# Shaping a nanobody against a GIY-YIG protein

The surface this nanobody covers has two main parts: a helix carrying both charged and oily side chains, and a neighboring strand whose backbone is open to hydrogen bonding. Both belong to the target, a bacterial GIY-YIG domain-containing protein.

Target sequence: MNYTYIVECRDKSLYTGWTTDLEKRIVAHNAGNGAKYTKSRRPVKLVYAEEHETKSDAMKREYAIKRMTRQEKLKIIKKGNIIPDARRIKVQIHT

Starting nanobody: EVQLVESGGRLVRTGGSLRLSCAASGLTSGISLMSWFRQAPGKEREVVADITRSGDATWHADFVKGRFTISRDNAKNTVYLQMNSLKPEDTAVYYCARQAISSRRLRVHWGQGTQVTVSS

Predicted starting complex, target first:
């Protein structure tokens, strides 16, 4: 499977990439073996990811995201993720 | 549904050791990057360590390198953080997180956290 992703760096900058092994790619970024941009801005955290069936689609999407402004990237991160706040637990009342 | 339950946080003295556990349930196949984060009062949540689903790759933040070790036991679906040579600066709520793909998008699940307090 192919993935297009965004990491947030230590300085809050955003880096976009693609990979076939998302877990190892994030570990590699933090180990300093990921990309030149992220090496000096470690640690990074994964803030967005998309699954694609083909390498071509993942690479096209990476190119498209890299051309976005910071505000456009933040919008897809916010809209595309479901990240529950650990201190905001939804209480469901059952009757 | 994915549930993450942290345990093992307590008060310890400077120089002490502690092991945190994160028991996971409701896991599916595929991507399952597991991480420890910490958040001290008034500070941003920061990543401490990462481990891949298989456990074949790990990473630790520089501020804990040589003192903390992330590991996992896949038979128990449990991730650990061994914390040695603890310092007052390590005082924080520690969170376990799982990053996975669901419906072709990133999904992040958080535990409720476990408090670690290191006294001088």
């Amino acid at each position: 499977m192919n993935y297009t992703y965004i990491v947030e760096c230590r300085d809050k900058s955003l880096y976009t990439g693609w990979t076939t092994d998302l877990e190892k790619r994030i570990v590699a970024h933090n180990a300093g073996n990921g990309a030149k941009y992220t090496k000096s801005r470690r640690p990074v955290k994964l803030v967005y990811a998309e699954e694609h069936e083909t390498k071509s689609d993942a690479m096209k999407r990476e190119y498209a995201i890299k051309r976005m402004t910071r505000q456009e990237k933040l919008k897809i991160i916010k809209k595309g993720n479901i990240i529950p706040d650990a201190r905001r637990i939804k209480v469901q009342i059952h009757t | 549904e994915v549930q993450l339950v942290e345990s093992g946080g307590r008060l310890v003295r400077t120089g002490g050791s502690l092991r945190l556990s994160c028991a996971a349930s409701g896991l599916t196949s595929g991507i399952s990057l597991m991480s420890w984060f910490r958040q001290a009062p008034g500070k941003e949540r920061e990543v401490v360590a990462d481990i891949t689903r298989s456990g074949d790759a790990t990473w630790h933040a520089d501020f804990v390198k040589g003192r903390f070790t992330i590991s996992r036991d896949n038979a128990k679906n449990t991730v650990y953080l061994q914390m040695n040579s603890l310092k007052p600066e390590d005082t924080a709520v520690y969170y376990c997180a799982r990053q996975a793909i669901s419906s072709r998008r990133l999904r992040v699940h958080w535990g409720q956290g476990t408090q670690v307090t290191v006294s001088s």

All structures and binding outcomes here are computer predictions, with nothing measured. Numbering runs sequentially along each chain, without an antibody scheme.

At the start, the binder's CDR1 and CDR2 loops meet the target helix from L22 to A31, while CDR3 follows the target strand from L46 to E51. Each candidate makes a few swaps in the parent sequence, the best binder so far.

## Along the strand and the helix

The first candidate pairs D56E in CDR2 with L106Y in CDR3. Computed binding goes down sharply. In the parent, binder D56 forms a salt bridge with target K24, while binder L106 lies against target L46 through A49 and shares a backbone hydrogen bond with A49. The variant has no reliable placement. Tyrosine may be too bulky for the leucine's site, though either swap could contribute.

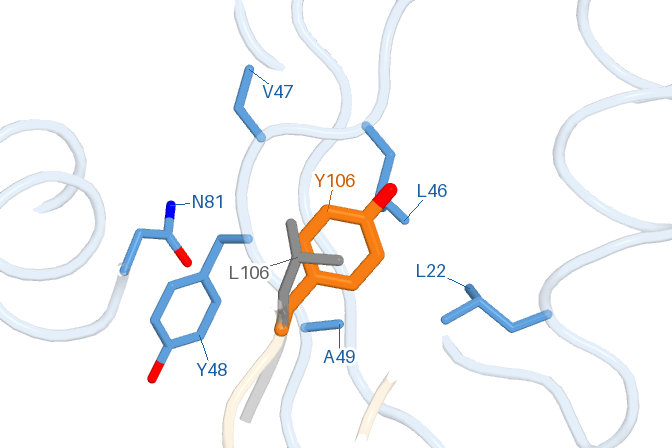
L106Y is overlaid on the parent's pose near target L46 to A49, with the old side chain gray, the new one orange and target residues blue. Here and below, any dashes link polar atoms that lie close in one sampled model; some don't hold up in repeat predictions, and the text doesn't count them.

Next come I31S, T52S and V108E, which are predicted to weaken binding. In CDR1, I31 rests on target Y3, L22 and E23, and in CDR2, T52 rests on target E23 and K24. Both serines merely graze E23, and CDR3 loses hydrogen bonds to target E51 and G80. A new salt bridge from binder E108 to target K45 apparently cannot compensate.

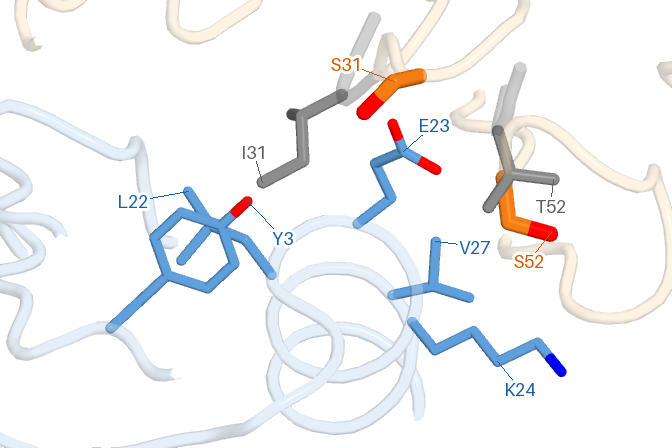
I31S and T52S appear beside target Y3, L22, E23 and K24.

With I31N and R105H, the nanobody underperforms in silico. Binder N31 only brushes target Y3 and E23, and H105 in CDR3 loosens the arginine's contact with target E50. As with serine, a polar side chain at 31 seems a poor substitute for an oily one.

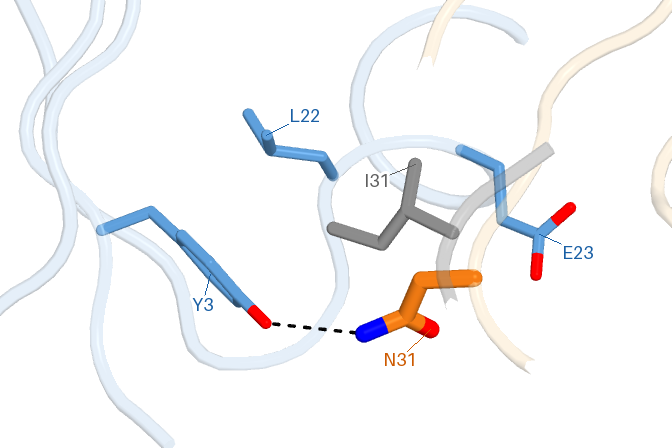
I31N is shown with target Y3, L22 and E23.

Combining L33Y in CDR1 with L106Y is predicted to weaken binding greatly. The parent's L33 nestles against target E23 and I26, so this candidate enlarges one leucine on the helix and another on the strand. No dependable pose emerges to show what either tyrosine does.

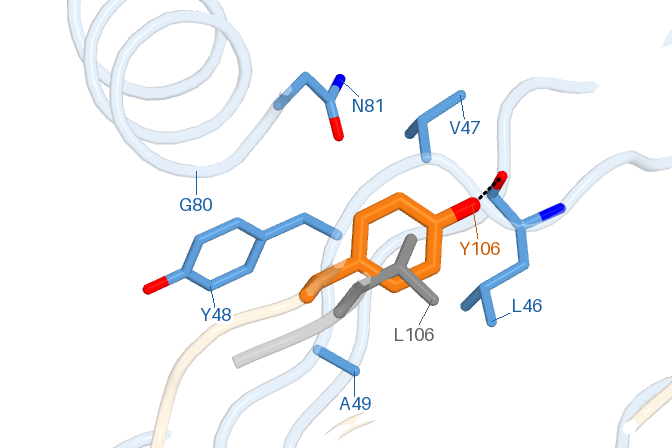
L106Y is drawn with target L46 to A49, G80 and N81.

The candidate carrying T58F, W59H and R105N is predicted to bind worse. In the parent's CDR2, T58 just reaches target V27, whereas W59 covers target N30, A31 and P43 and hydrogen bonds to the N30 backbone. Histidine's smaller ring may cover less, and shortening binder R105 may cost its contact with target E50, but the new pose is too uncertain to tell.

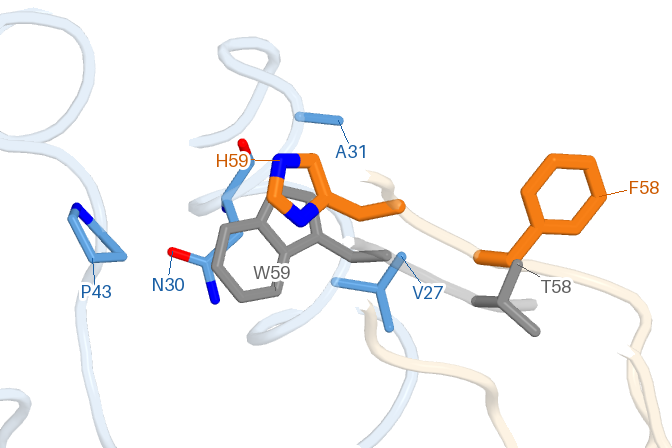
W59H and T58F are shown near target V27, N30, A31 and P43.

## CDR1 and the helix

G30S and S32N arrive together in CDR1, and computed binding goes up. Binder S30 lightly touches target Y3, E23 and E51, where glycine only skimmed E23. Binder N32 keeps the backbone hydrogen bond to target E23, and its neighbor L33 gains one. The loop may now present its backbone more favorably to that acidic side chain. Both swaps enter the parent sequence.

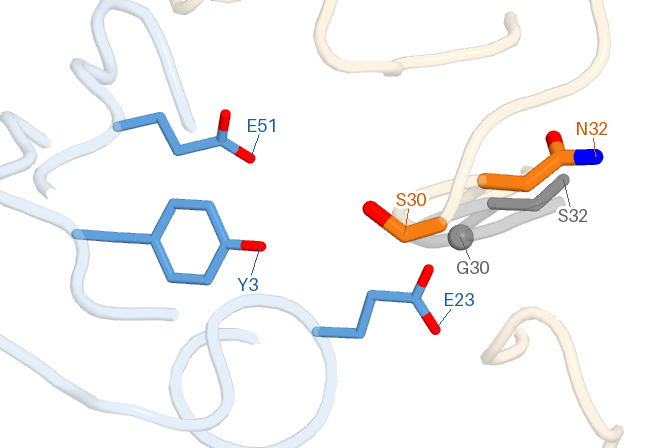
S32N and G30S appear with target Y3, E23 and E51.

## CDR3 and the neighboring loops

A candidate with S30H, R105N and L106Y underperforms badly in silico. In the parent, S30 makes only light contact, R105 hydrogen bonds to target Y48 and leans on target E50, and L106 sits on the strand. The variant cannot be placed reliably. That recurs with L106Y whatever its companions, making the tyrosine the likeliest cause.

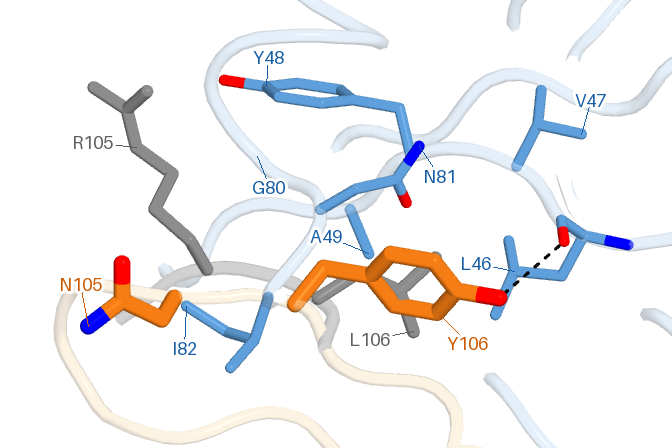
L106Y and R105N are drawn beside target L46 to A49 and G80 to I82.

Swapping Q99Y, I101M and R107Q, all in CDR3, is predicted to strengthen binding greatly. Binder Y99 stays against target L46, though without glutamine's hydrogen bond to its backbone. Binder M101 keeps isoleucine's contacts with target Y3 and E51 and extends to A49 and E50. Binder Q107 lets go of target G80 and I82, while framework residue F37 settles against target K45.

Flexible methionine may fit the strand more closely, but the gain belongs to the trio as a whole. All three join the parent sequence.

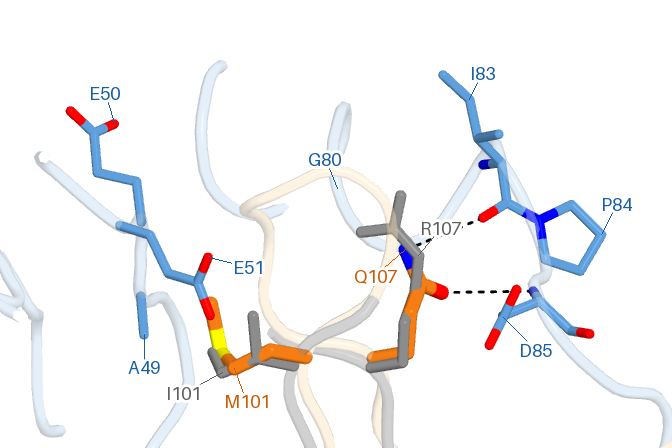
I101M and R107Q are shown with target residues including A49, E50, E51 and G80.

I31V with Q107R leaves computed binding about level. Valine keeps isoleucine's contacts with target Y3 and E23 and also meets L22, consistent with a branched, oily side chain suiting this spot. The restored arginine only skims target I82 to P84, and binder R104 loses some packing against target E53. The parent sequence stays.

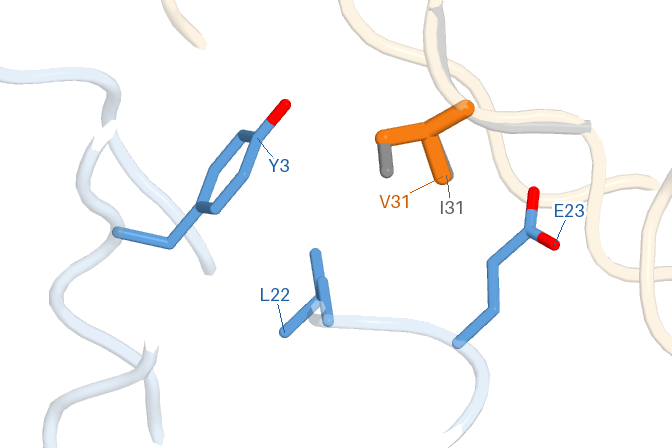
I31V is drawn against target Y3, L22 and E23.

## Both ends of the helix and the strand beside it

With W59R and R105F, the nanobody is predicted to bind much worse. Binder R59 still touches target N30 but loses the hydrogen bond there and the contact with target P43. Binder F105 stays on target Y48 and E50 without arginine's hydrogen bond. The pose shifts, parting binder D50 from target N30 and binder L106 from target V47. Tryptophan's broad ring may help set the nanobody's position.

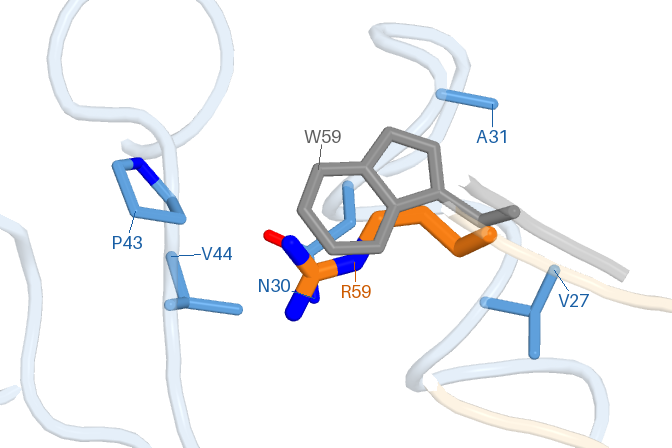
W59R appears among target V27, N30, A31, P43 and V44.

The pair N32S and R53K performs about the same in silico, and neither is kept. Before and after, both binder positions hydrogen bond to target E23 through their backbones, which probably explains why these side chains can be exchanged.

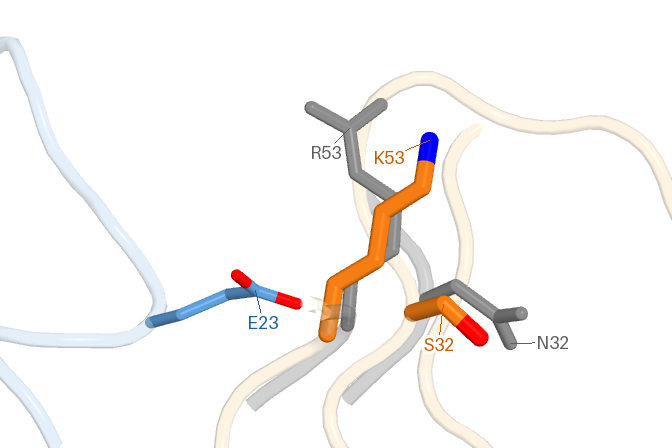
N32S and R53K are shown with target E23.

For L33F with R104N, predicted binding is essentially unchanged. Binder F33 retains leucine's contacts and adds target V27. In CDR3, N104 gives up the salt bridge to target E53 but keeps the backbone pairing with target E51. Either that bridge matters little or the swaps offset each other. The parent sequence carries on.

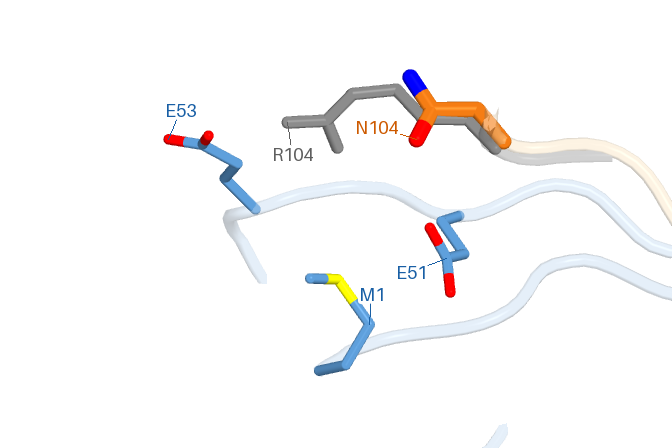
R104N is drawn near target M1, E51 and E53.

## Across the binding face

Introducing L33N, M101N and H109R sends computed binding far down. The nanobody adopts a different pose, with residue 33 leaving the helix for the backbone of target G80 and I82. Binder N101 hydrogen bonds along the strand, and R109 forms a salt bridge with target E51 where histidine had no lasting contact. These polar links seem a poor trade for the oily packing of leucine and methionine.

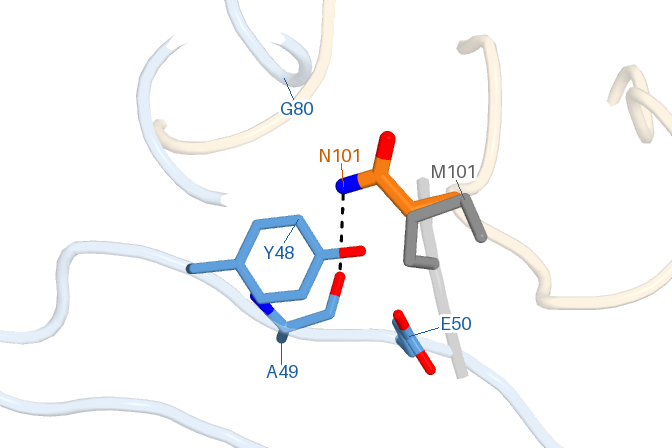
M101N is shown near target Y48, A49 and E50, with the old binder overlaid on the new pose.

The candidate with T52N, Y99L and L106W is predicted to bind far worse. The parent's residues rest on target E23, L46 and the L46 to A49 stretch, respectively, and the variant has no trustworthy pose. Tryptophan, like tyrosine, may overfill the leucine's site.

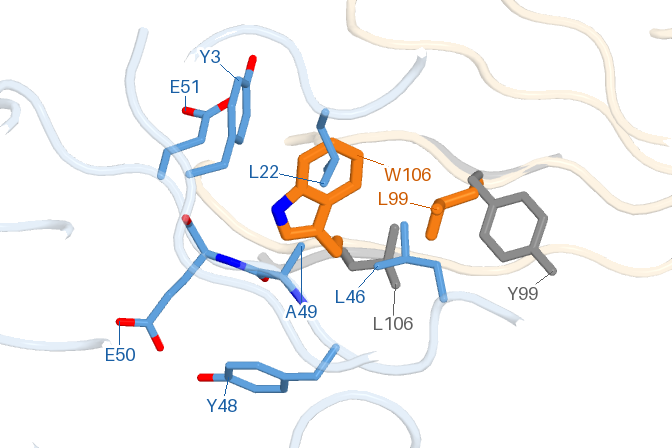
L106W and Y99L are overlaid on the parent's pose near target Y3, L46, Y48 and A49.

T52V together with L106D underperforms by a wide margin in silico. Valine removes a hydroxyl beside target E23, and aspartate puts a charge where leucine met the oily stretch of strand. The new contacts are unknown because the pose is unreliable, but binder position 106 appears to need hydrophobic character as well as a suitable size.

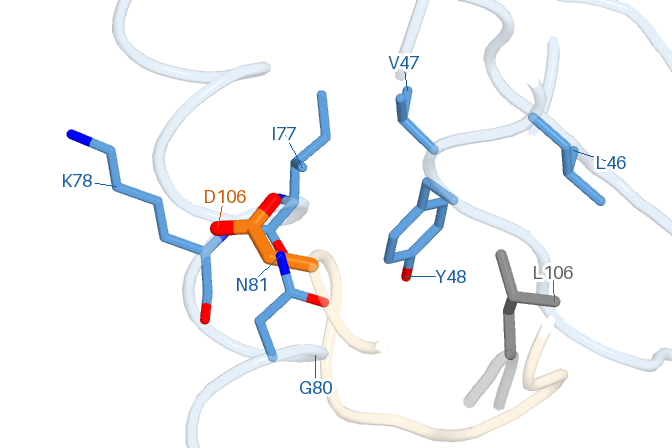
L106D is overlaid on the parent's pose with target residues including L46, V47 and Y48.

L33M, W59D and Q107Y are predicted to weaken binding severely. Binder M33 holds target E23 but loses I26, D59 scarcely reaches target N30, and Y107, replacing a disengaged glutamine, only grazes target G80 and N81. The pose shifts and binder L106 leaves target V47, as happened with W59R, which points toward the missing tryptophan.

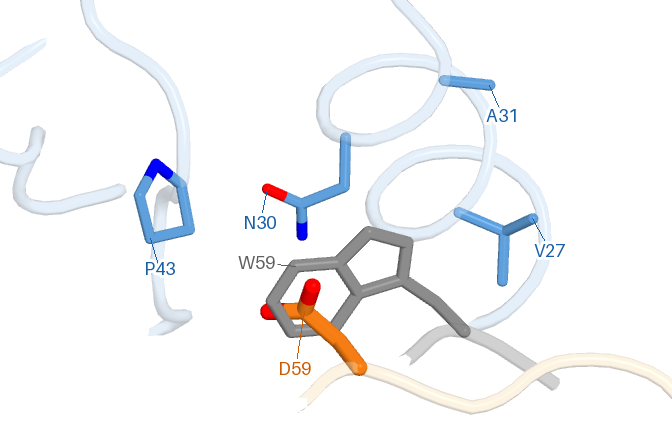
W59D is shown with target V27, N30, A31 and P43.

## What this surface wants

The best design overall carries G30S, S32N, Q99Y, I101M and R107Q. It is predicted to bind far better than the start, with a confidently modelled interface.

Final nanobody: EVQLVESGGRLVRTGGSLRLSCAASGLTSSINLMSWFRQAPGKEREVVADITRSGDATWHADFVKGRFTISRDNAKNTVYLQMNSLKPEDTAVYYCARYAMSSRRLQVHWGQGTQVTVSS

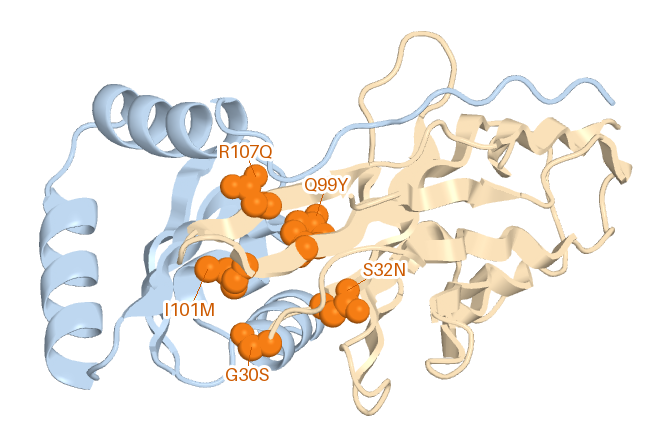
The final complex shows the target in pale blue and the binder in pale orange, with side chains that differ from the start as orange spheres.

Because swaps always come in groups, single-position lessons are inferences. On the target strand, the predictions favor a binder with leucine at 106, tyrosine at 99 alongside methionine at 101, and backbone pairing with target A49 and E51. On the helix, they favor oily binder side chains at 31 (isoleucine or valine) and 33 (leucine or phenylalanine), backbone hydrogen bonds around target E23, and tryptophan at 59 spanning target N30 and P43.

Binder positions 32, 53, 104 and 107 look more forgiving. The predictions argue against large rings or a negative charge at 106, small polar residues at 31 or 33, and replacing W59. On this surface, they favor keeping close-fitting nonpolar contacts over trading them for new salt bridges.